The target was a four helix bundle protein from Flavobacteriales.

Target sequence: MIISVKLAPETLFLVHKVLLDEIQTKPADTRAKKALKSILIELFNVFVKKCISYGNSPNGRSRTVNLKYYQADKLCDILCSLLQSASFGMNEYNKLDMLKNELHQKLL

Starting binder sequence: MYTYEELEKILEELEKNGDFSFEELRKLQDELQKAYIEEVEKESEEGISEEAKEFRDLLYTVLVKIMKLIQKFI

The predicted pose of the binder on its target:
């Protein structure tokens, strides 16, 4: 099951940064935690590829990101947690909140 | 906050020199990503000049380079 979202380039980079922060702050000292972190790294690399791909033809237009259901679910959980606790500027918050709401709707 | 010339110098340093620490790359990434979002918000409110497009695109180029360098630490 594939969840698709259409993201502007600034949102692609913002999500890339958020996922990188998550990778850096999550311990992976057990086999179980390493397995969970591998899913996070997989999700992060989807966004790395999209950011690089946009850079080949930077035209200001949104790009479709295709996520497996579990990847979209994980991203939604990360965004929910961060929007409650992290300090974002107004524009950053709005872009992440819009994405979180879209993912939540599509995961229903 | 950043000028076009400053961004060109940063890009040149990133390309020719592998001396940036992970912490330096993340700090620069954070600053430039905020600048990029601000440029995009101005453009949606005011329309876009060719100079503004060039500045935005340079910001994006530097951000992609930083991202590629950060990938080495992951």

All structures and binding effects described here were predicted by computation, and none was measured in a laboratory.

## Round 1: I37F

I37F, in the binder's second helix, lowered predicted affinity. The isoleucine had rested against target N91, but with phenylalanine the complex could not be modelled reliably. A rigid ring may have been too bulky for this spot, and the starting design remained the running best.

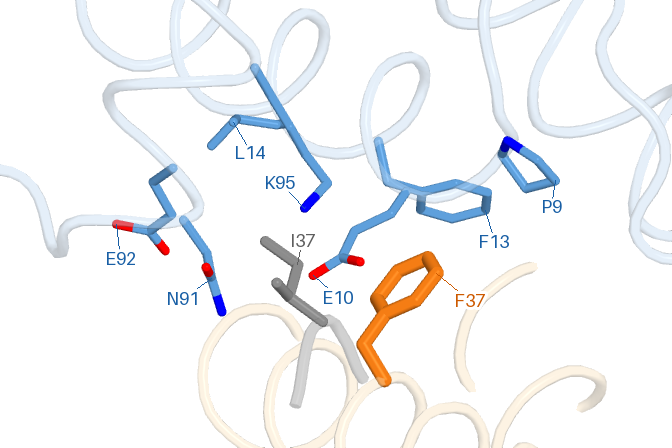
Binder edit I37F near target E10, N91, E92 and K95, with the old side chain in gray, the new one in orange and the target's residues in blue. Here and below, any dashes link polar atoms that lie close in one sampled model; some don't hold up in repeat predictions, and the text doesn't count them.

## Round 2: R26K

With R26K, also in helix 2, the binder ranked far worse. The arginine had lain against target L20 and formed a salt bridge with target D21, whereas the lysine variant had no dependable placement. Positive charge alone was apparently not enough, perhaps because lysine lacks arginine's reach and its broad, hydrogen-bonding tip.

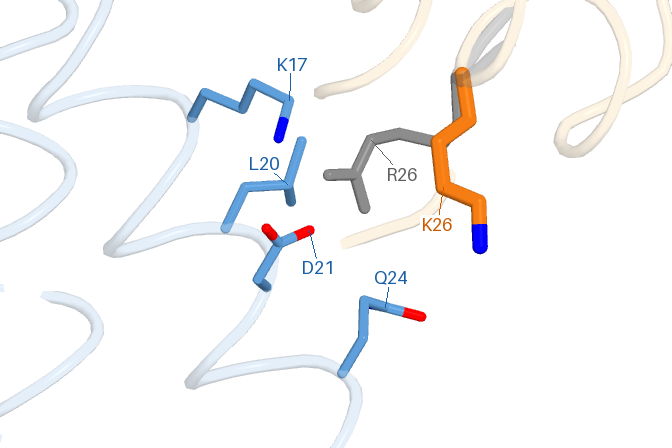
R26K, overlaid on the earlier design's pose, with target K17, L20, D21 and Q24.

## Round 3: Q33V

Predicted affinity was much lower after Q33V. This helix 2 glutamine had hydrogen-bonded to the backbone of target F13 while touching target F13, L14 and K17. Valine cannot make that bond, and its binding mode was uncertain, so the starting design may have relied on the glutamine to hold its position.

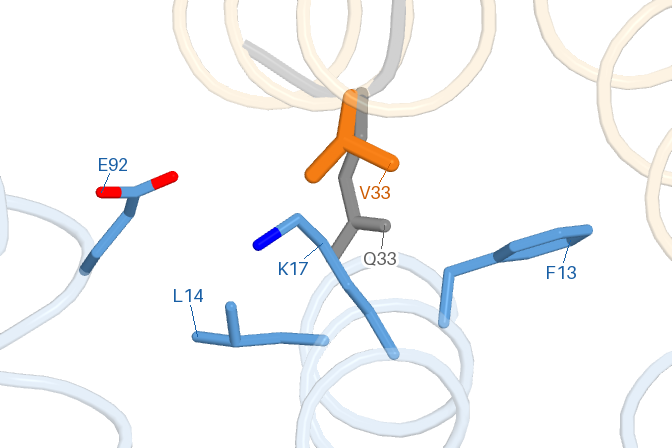
Q33V, superimposed on the earlier design's pose, beside target F13, L14, K17 and E92.

## Round 4: E41Q

The helix 2 edit E41Q ranked worse. The glutamate had touched target N91 and paired with target K95, though it also sat near the like charge of target E10. Neutral glutamine gave no trustworthy model of the complex. Losing the salt bridge plausibly cost more than removing the repulsion gained.

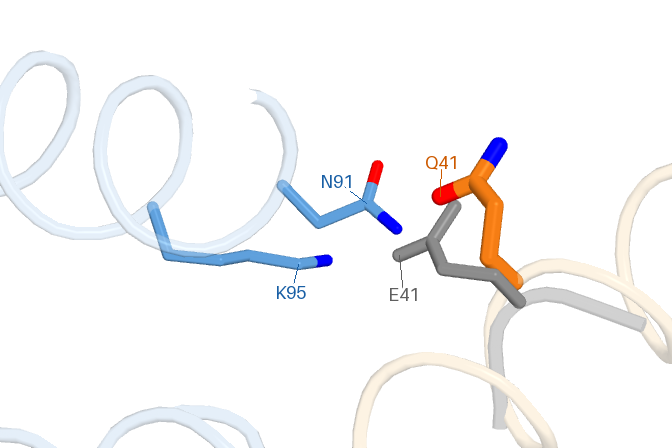
E41Q with target N91 and K95.

## Round 5: K34R

K34R left predicted affinity about the same. The helix 2 lysine had leaned on target E92, and arginine turned that contact into a salt bridge. Such pairs can be worth little when water competes for both charges, which may explain the result. The edit was not kept.

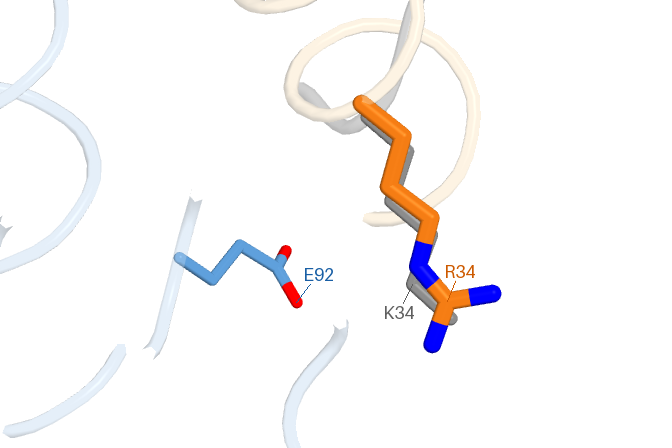
K34R next to target E92.

## Round 6: R26Y

The binder ranked worse with R26Y. No convincing pose emerged to replace the one in which arginine met target L20 and D21. Tyrosine could in principle cover a leucine, but it has no positive charge to offer an aspartate, a likely reason for the loss.

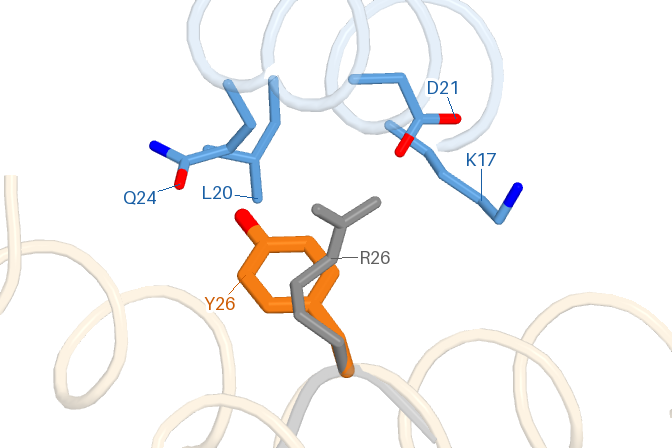
R26Y, placed on the earlier design's pose, with target K17, L20, D21 and Q24.

## Round 7: M67R

M67R, in the binder's third helix, brought a far lower predicted affinity. The methionine had nestled among target H16, V48 and C51, and the arginine variant could not be placed with confidence. This largely nonpolar patch probably could not accommodate a long, charged side chain. The running best was still the starting design.

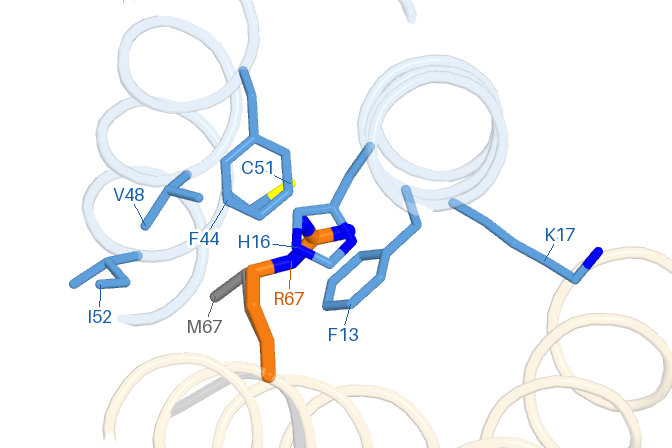
M67R, laid over the earlier design's pose, among target F13, H16, V48, C51 and I52.

## Round 8: K53R and M67V

Together, the helix 3 edits K53R and M67V ranked far better, and the pair became the running best. Binder position 53 made no lasting contact with the target as either lysine or arginine. V67 kept the methionine's contacts with target H16 and C51, gave up V48, and reached F13 and I52.

Elsewhere, binder Q33 gained a hydrogen bond to target E92, and binder Y36 met target P9 and F13. Hydrogen bonds from binder Y60 to the target C51 backbone and from binder Q71 to target N45 disappeared. A compact nonpolar residue may have let helix 3 settle more comfortably, but neither edit was tested alone, so the gain belonged to the pair.

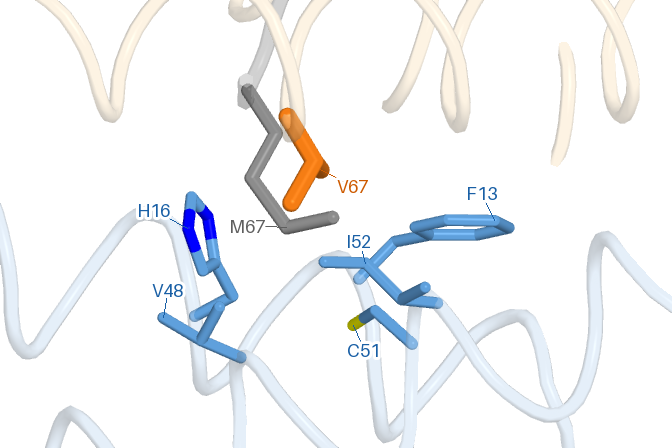
M67V with target F13, H16, V48, C51 and I52.

## Round 9: L63M

Predicted affinity dropped far below that of the running best with L63M. The helix 3 leucine had pressed against target F13, while methionine found no stable partner. Binder Q33 and K34 also lost their contacts with target E92. Leucine's branched shape may have supported the aromatic ring in a way that a flexible methionine could not.

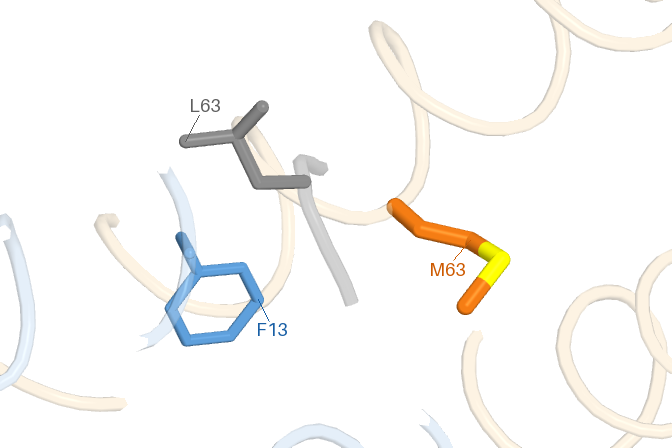
L63M beside target F13.

## Round 10: Q33V

Q33V, this time on the round 8 design, ranked better and was carried forward. Here the glutamine had touched target L14 and K17 and hydrogen-bonded to target E92. Valine instead sat against the nonpolar target residues F13 and L14. Binder I37 picked up target E10 and binder V64 picked up target I52, while binder Y60 let go of target Y54 and G55.

The same edit had ranked far worse in round 3. After K53R and M67V, the glutamine was no longer bonded to the target F13 backbone, so it may have become dispensable, leaving room for a hydrophobic replacement to pay off.

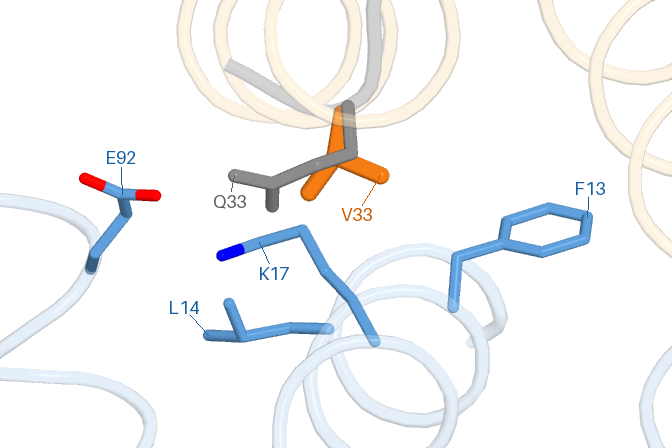
Q33V with target F13, L14, K17 and E92.

## Round 11: Y36A

Y36A in helix 2 raised predicted affinity and gave a new running best. The tyrosine had covered target P9, E10 and F13, whereas alanine only grazed E10. However, binder Y60 now hydrogen-bonded to the target E10 backbone and regained target Y54, and binder I37 reached target E92. Binder V64 and V67 both lost target I52, and binder D57 eased away from target P58.

Removing the ring may have freed Y60 to take a more favorable position, outweighing the contacts given up.

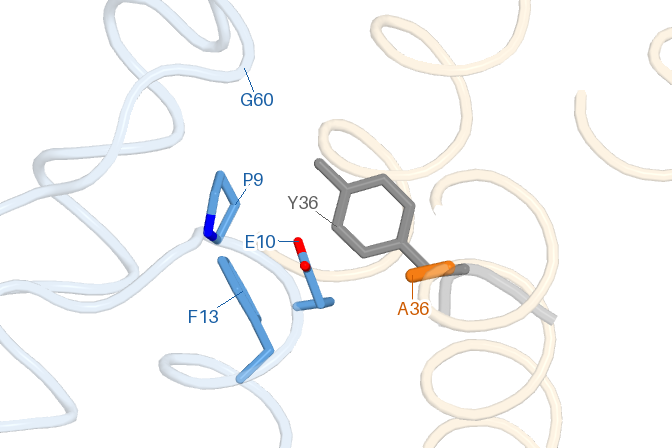
Y36A near target P9, E10, F13 and G60.

## Round 12: I37M and D57E

Combining I37M in helix 2 with D57E in helix 3 made no clear difference to the ranking. Methionine retained the isoleucine's contacts with target E10, N91 and E92 and added L14 and K95. E57 lay against target loop residue P58, which the aspartate had only brushed. Binder E41 gained a hydrogen bond to target N91, but binder V33 lost target F13 and binder K34 lost target E92. Gains and losses may have cancelled, and neither edit was kept.

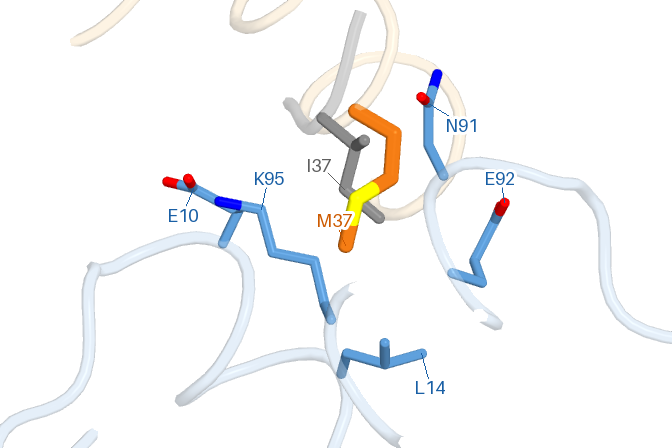
I37M among target E10, L14, N91, E92 and K95.

## Round 13: R26Y

On the round 11 design, R26Y gave a lower predicted affinity. Tyrosine preserved the contact with target L20, but the salt bridge to target D21 became a neutral hydrogen bond, and arginine's bond to the target K17 backbone was gone. New contacts from binder I37 to target L14 and K95, and from binder V67 to target V48, did not make up the difference. Taken with rounds 2 and 6, this suggested that the site favored both the charge and the shape of arginine.

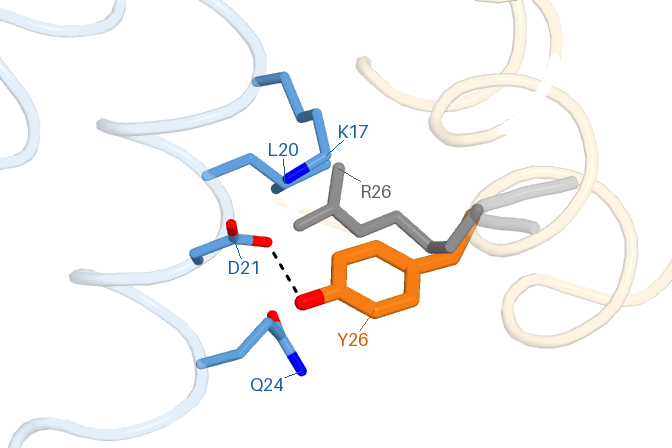
R26Y with target K17, L20, D21 and Q24.

## Round 14: Q29T

Q29T ranked about level with the running best and was not adopted. The shorter threonine in helix 2 still touched target K17 but lacked the glutamine's hydrogen bond to target H16. Binder F22, R26 and I37 added contacts with target L20, Q24 and K95, respectively. Either the bond contributed little or this repacking offset its loss.

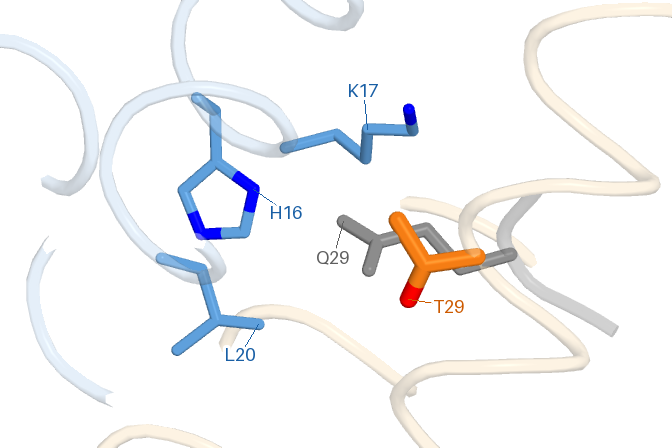
Q29T beside target H16, K17 and L20.

## Round 15: T61I

Predicted affinity was essentially unchanged by T61I. Neither threonine nor isoleucine at this helix 3 position engaged the target consistently, so the added hydrophobic surface presumably had nothing to meet. The running best kept its threonine.

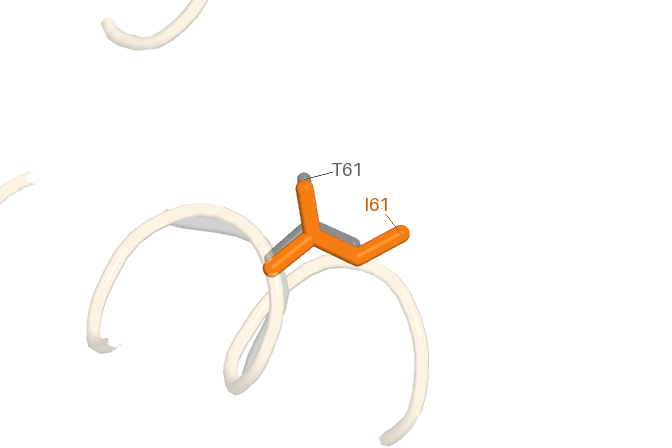
T61I, with no target residue close enough to be drawn.

## Round 16: R56Y

R56Y in helix 3 ranked worse. The arginine had only skimmed target loop residues P58, N59 and G60, and tyrosine made no persistent contact at all. Such faint contacts did not readily explain the drop.

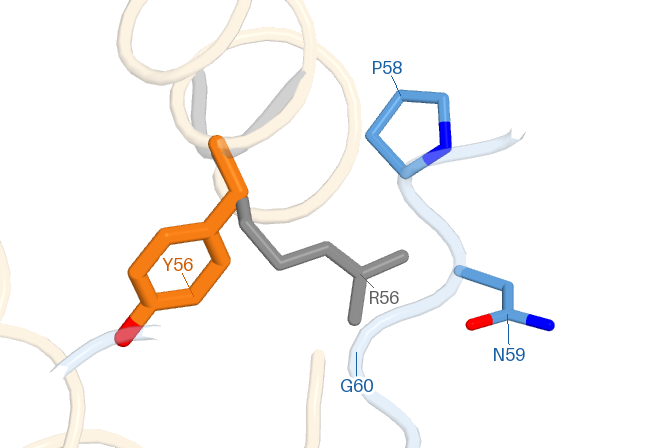
R56Y near target P58, N59 and G60.

## Round 17: K34D and A36Y

The helix 2 pair K34D and A36Y had a much lower predicted affinity than the running best. Where lysine had rested on target E92, aspartate put a like charge beside it. The restored tyrosine again covered target P9, E10 and F13, and binder Y60 lost its hydrogen bond to the target E10 backbone. Binder I37, Y60 and V67 gained contacts with target K95, P58 and I52, respectively.

Undoing round 11 probably accounted for part of the loss, and charge repulsion may have added to it, although the two edits were not separated here.

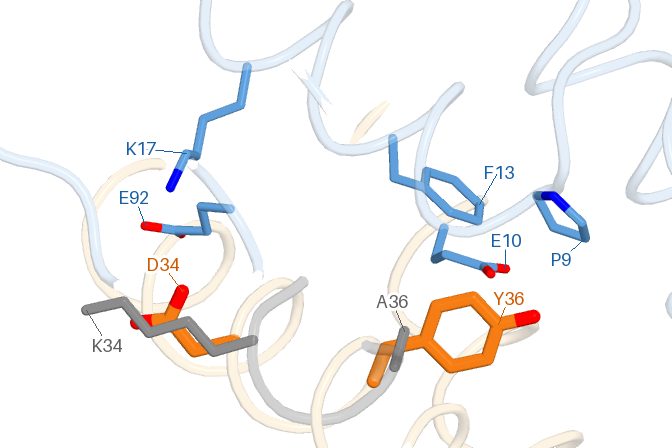
K34D and A36Y with target P9, E10, F13, K17 and E92.

## The overall best

The best design came from round 11 and carried Q33V, Y36A, K53R and M67V. It ranked far better than the starting design, and its interface was predicted with confidence.

Final binder sequence: MYTYEELEKILEELEKNGDFSFEELRKLQDELVKAAIEEVEKESEEGISEEAREFRDLLYTVLVKIVKLIQKFI

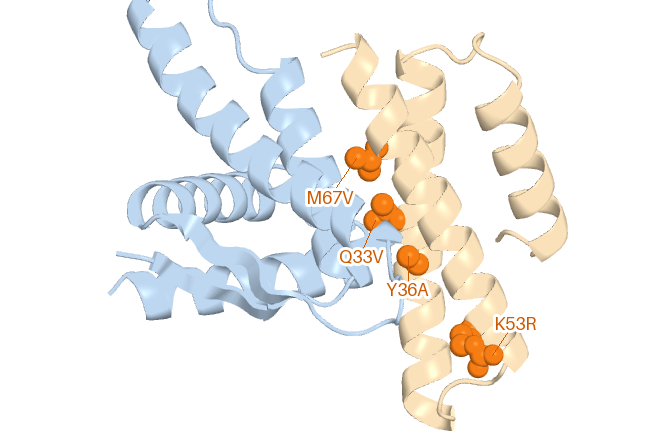
The whole final complex, with the target in pale blue, the binder in pale orange and the side chains that differ from the start as orange spheres.

## What the predictions favored

The predictions favored a nonpolar cluster around target F13, built from binder V33, Y60, L63, V64 and V67. Leucine suited position 63 far better than methionine. Position 67 did best with compact valine, introduced alongside K53R, and poorly with arginine. Valine at 33 helped only once that pair was present. A small residue at 36 was preferred to tyrosine, apparently leaving binder Y60 free to bond to the target E10 backbone. Binder I70 and I74 extended the nonpolar surface over target L20, though neither was varied.

Among the polar contacts, the clearest preference was for arginine at binder position 26, facing target D21. Binder D30 paired with target K17 but went untested. Beside target E92, position 34 accepted lysine or arginine, while an acid there looked unfavorable, with the caveat that it came with another edit. Binder positions 29 and 61 tolerated the replacements tried.

Other changes to avoid, on this evidence, were phenylalanine at binder position 37, tyrosine at 56 and, at least in the starting design, glutamine in place of the acid at 41. Extra contacts alone were a poor guide to predicted affinity, and the edits that were kept put smaller nonpolar side chains around target F13.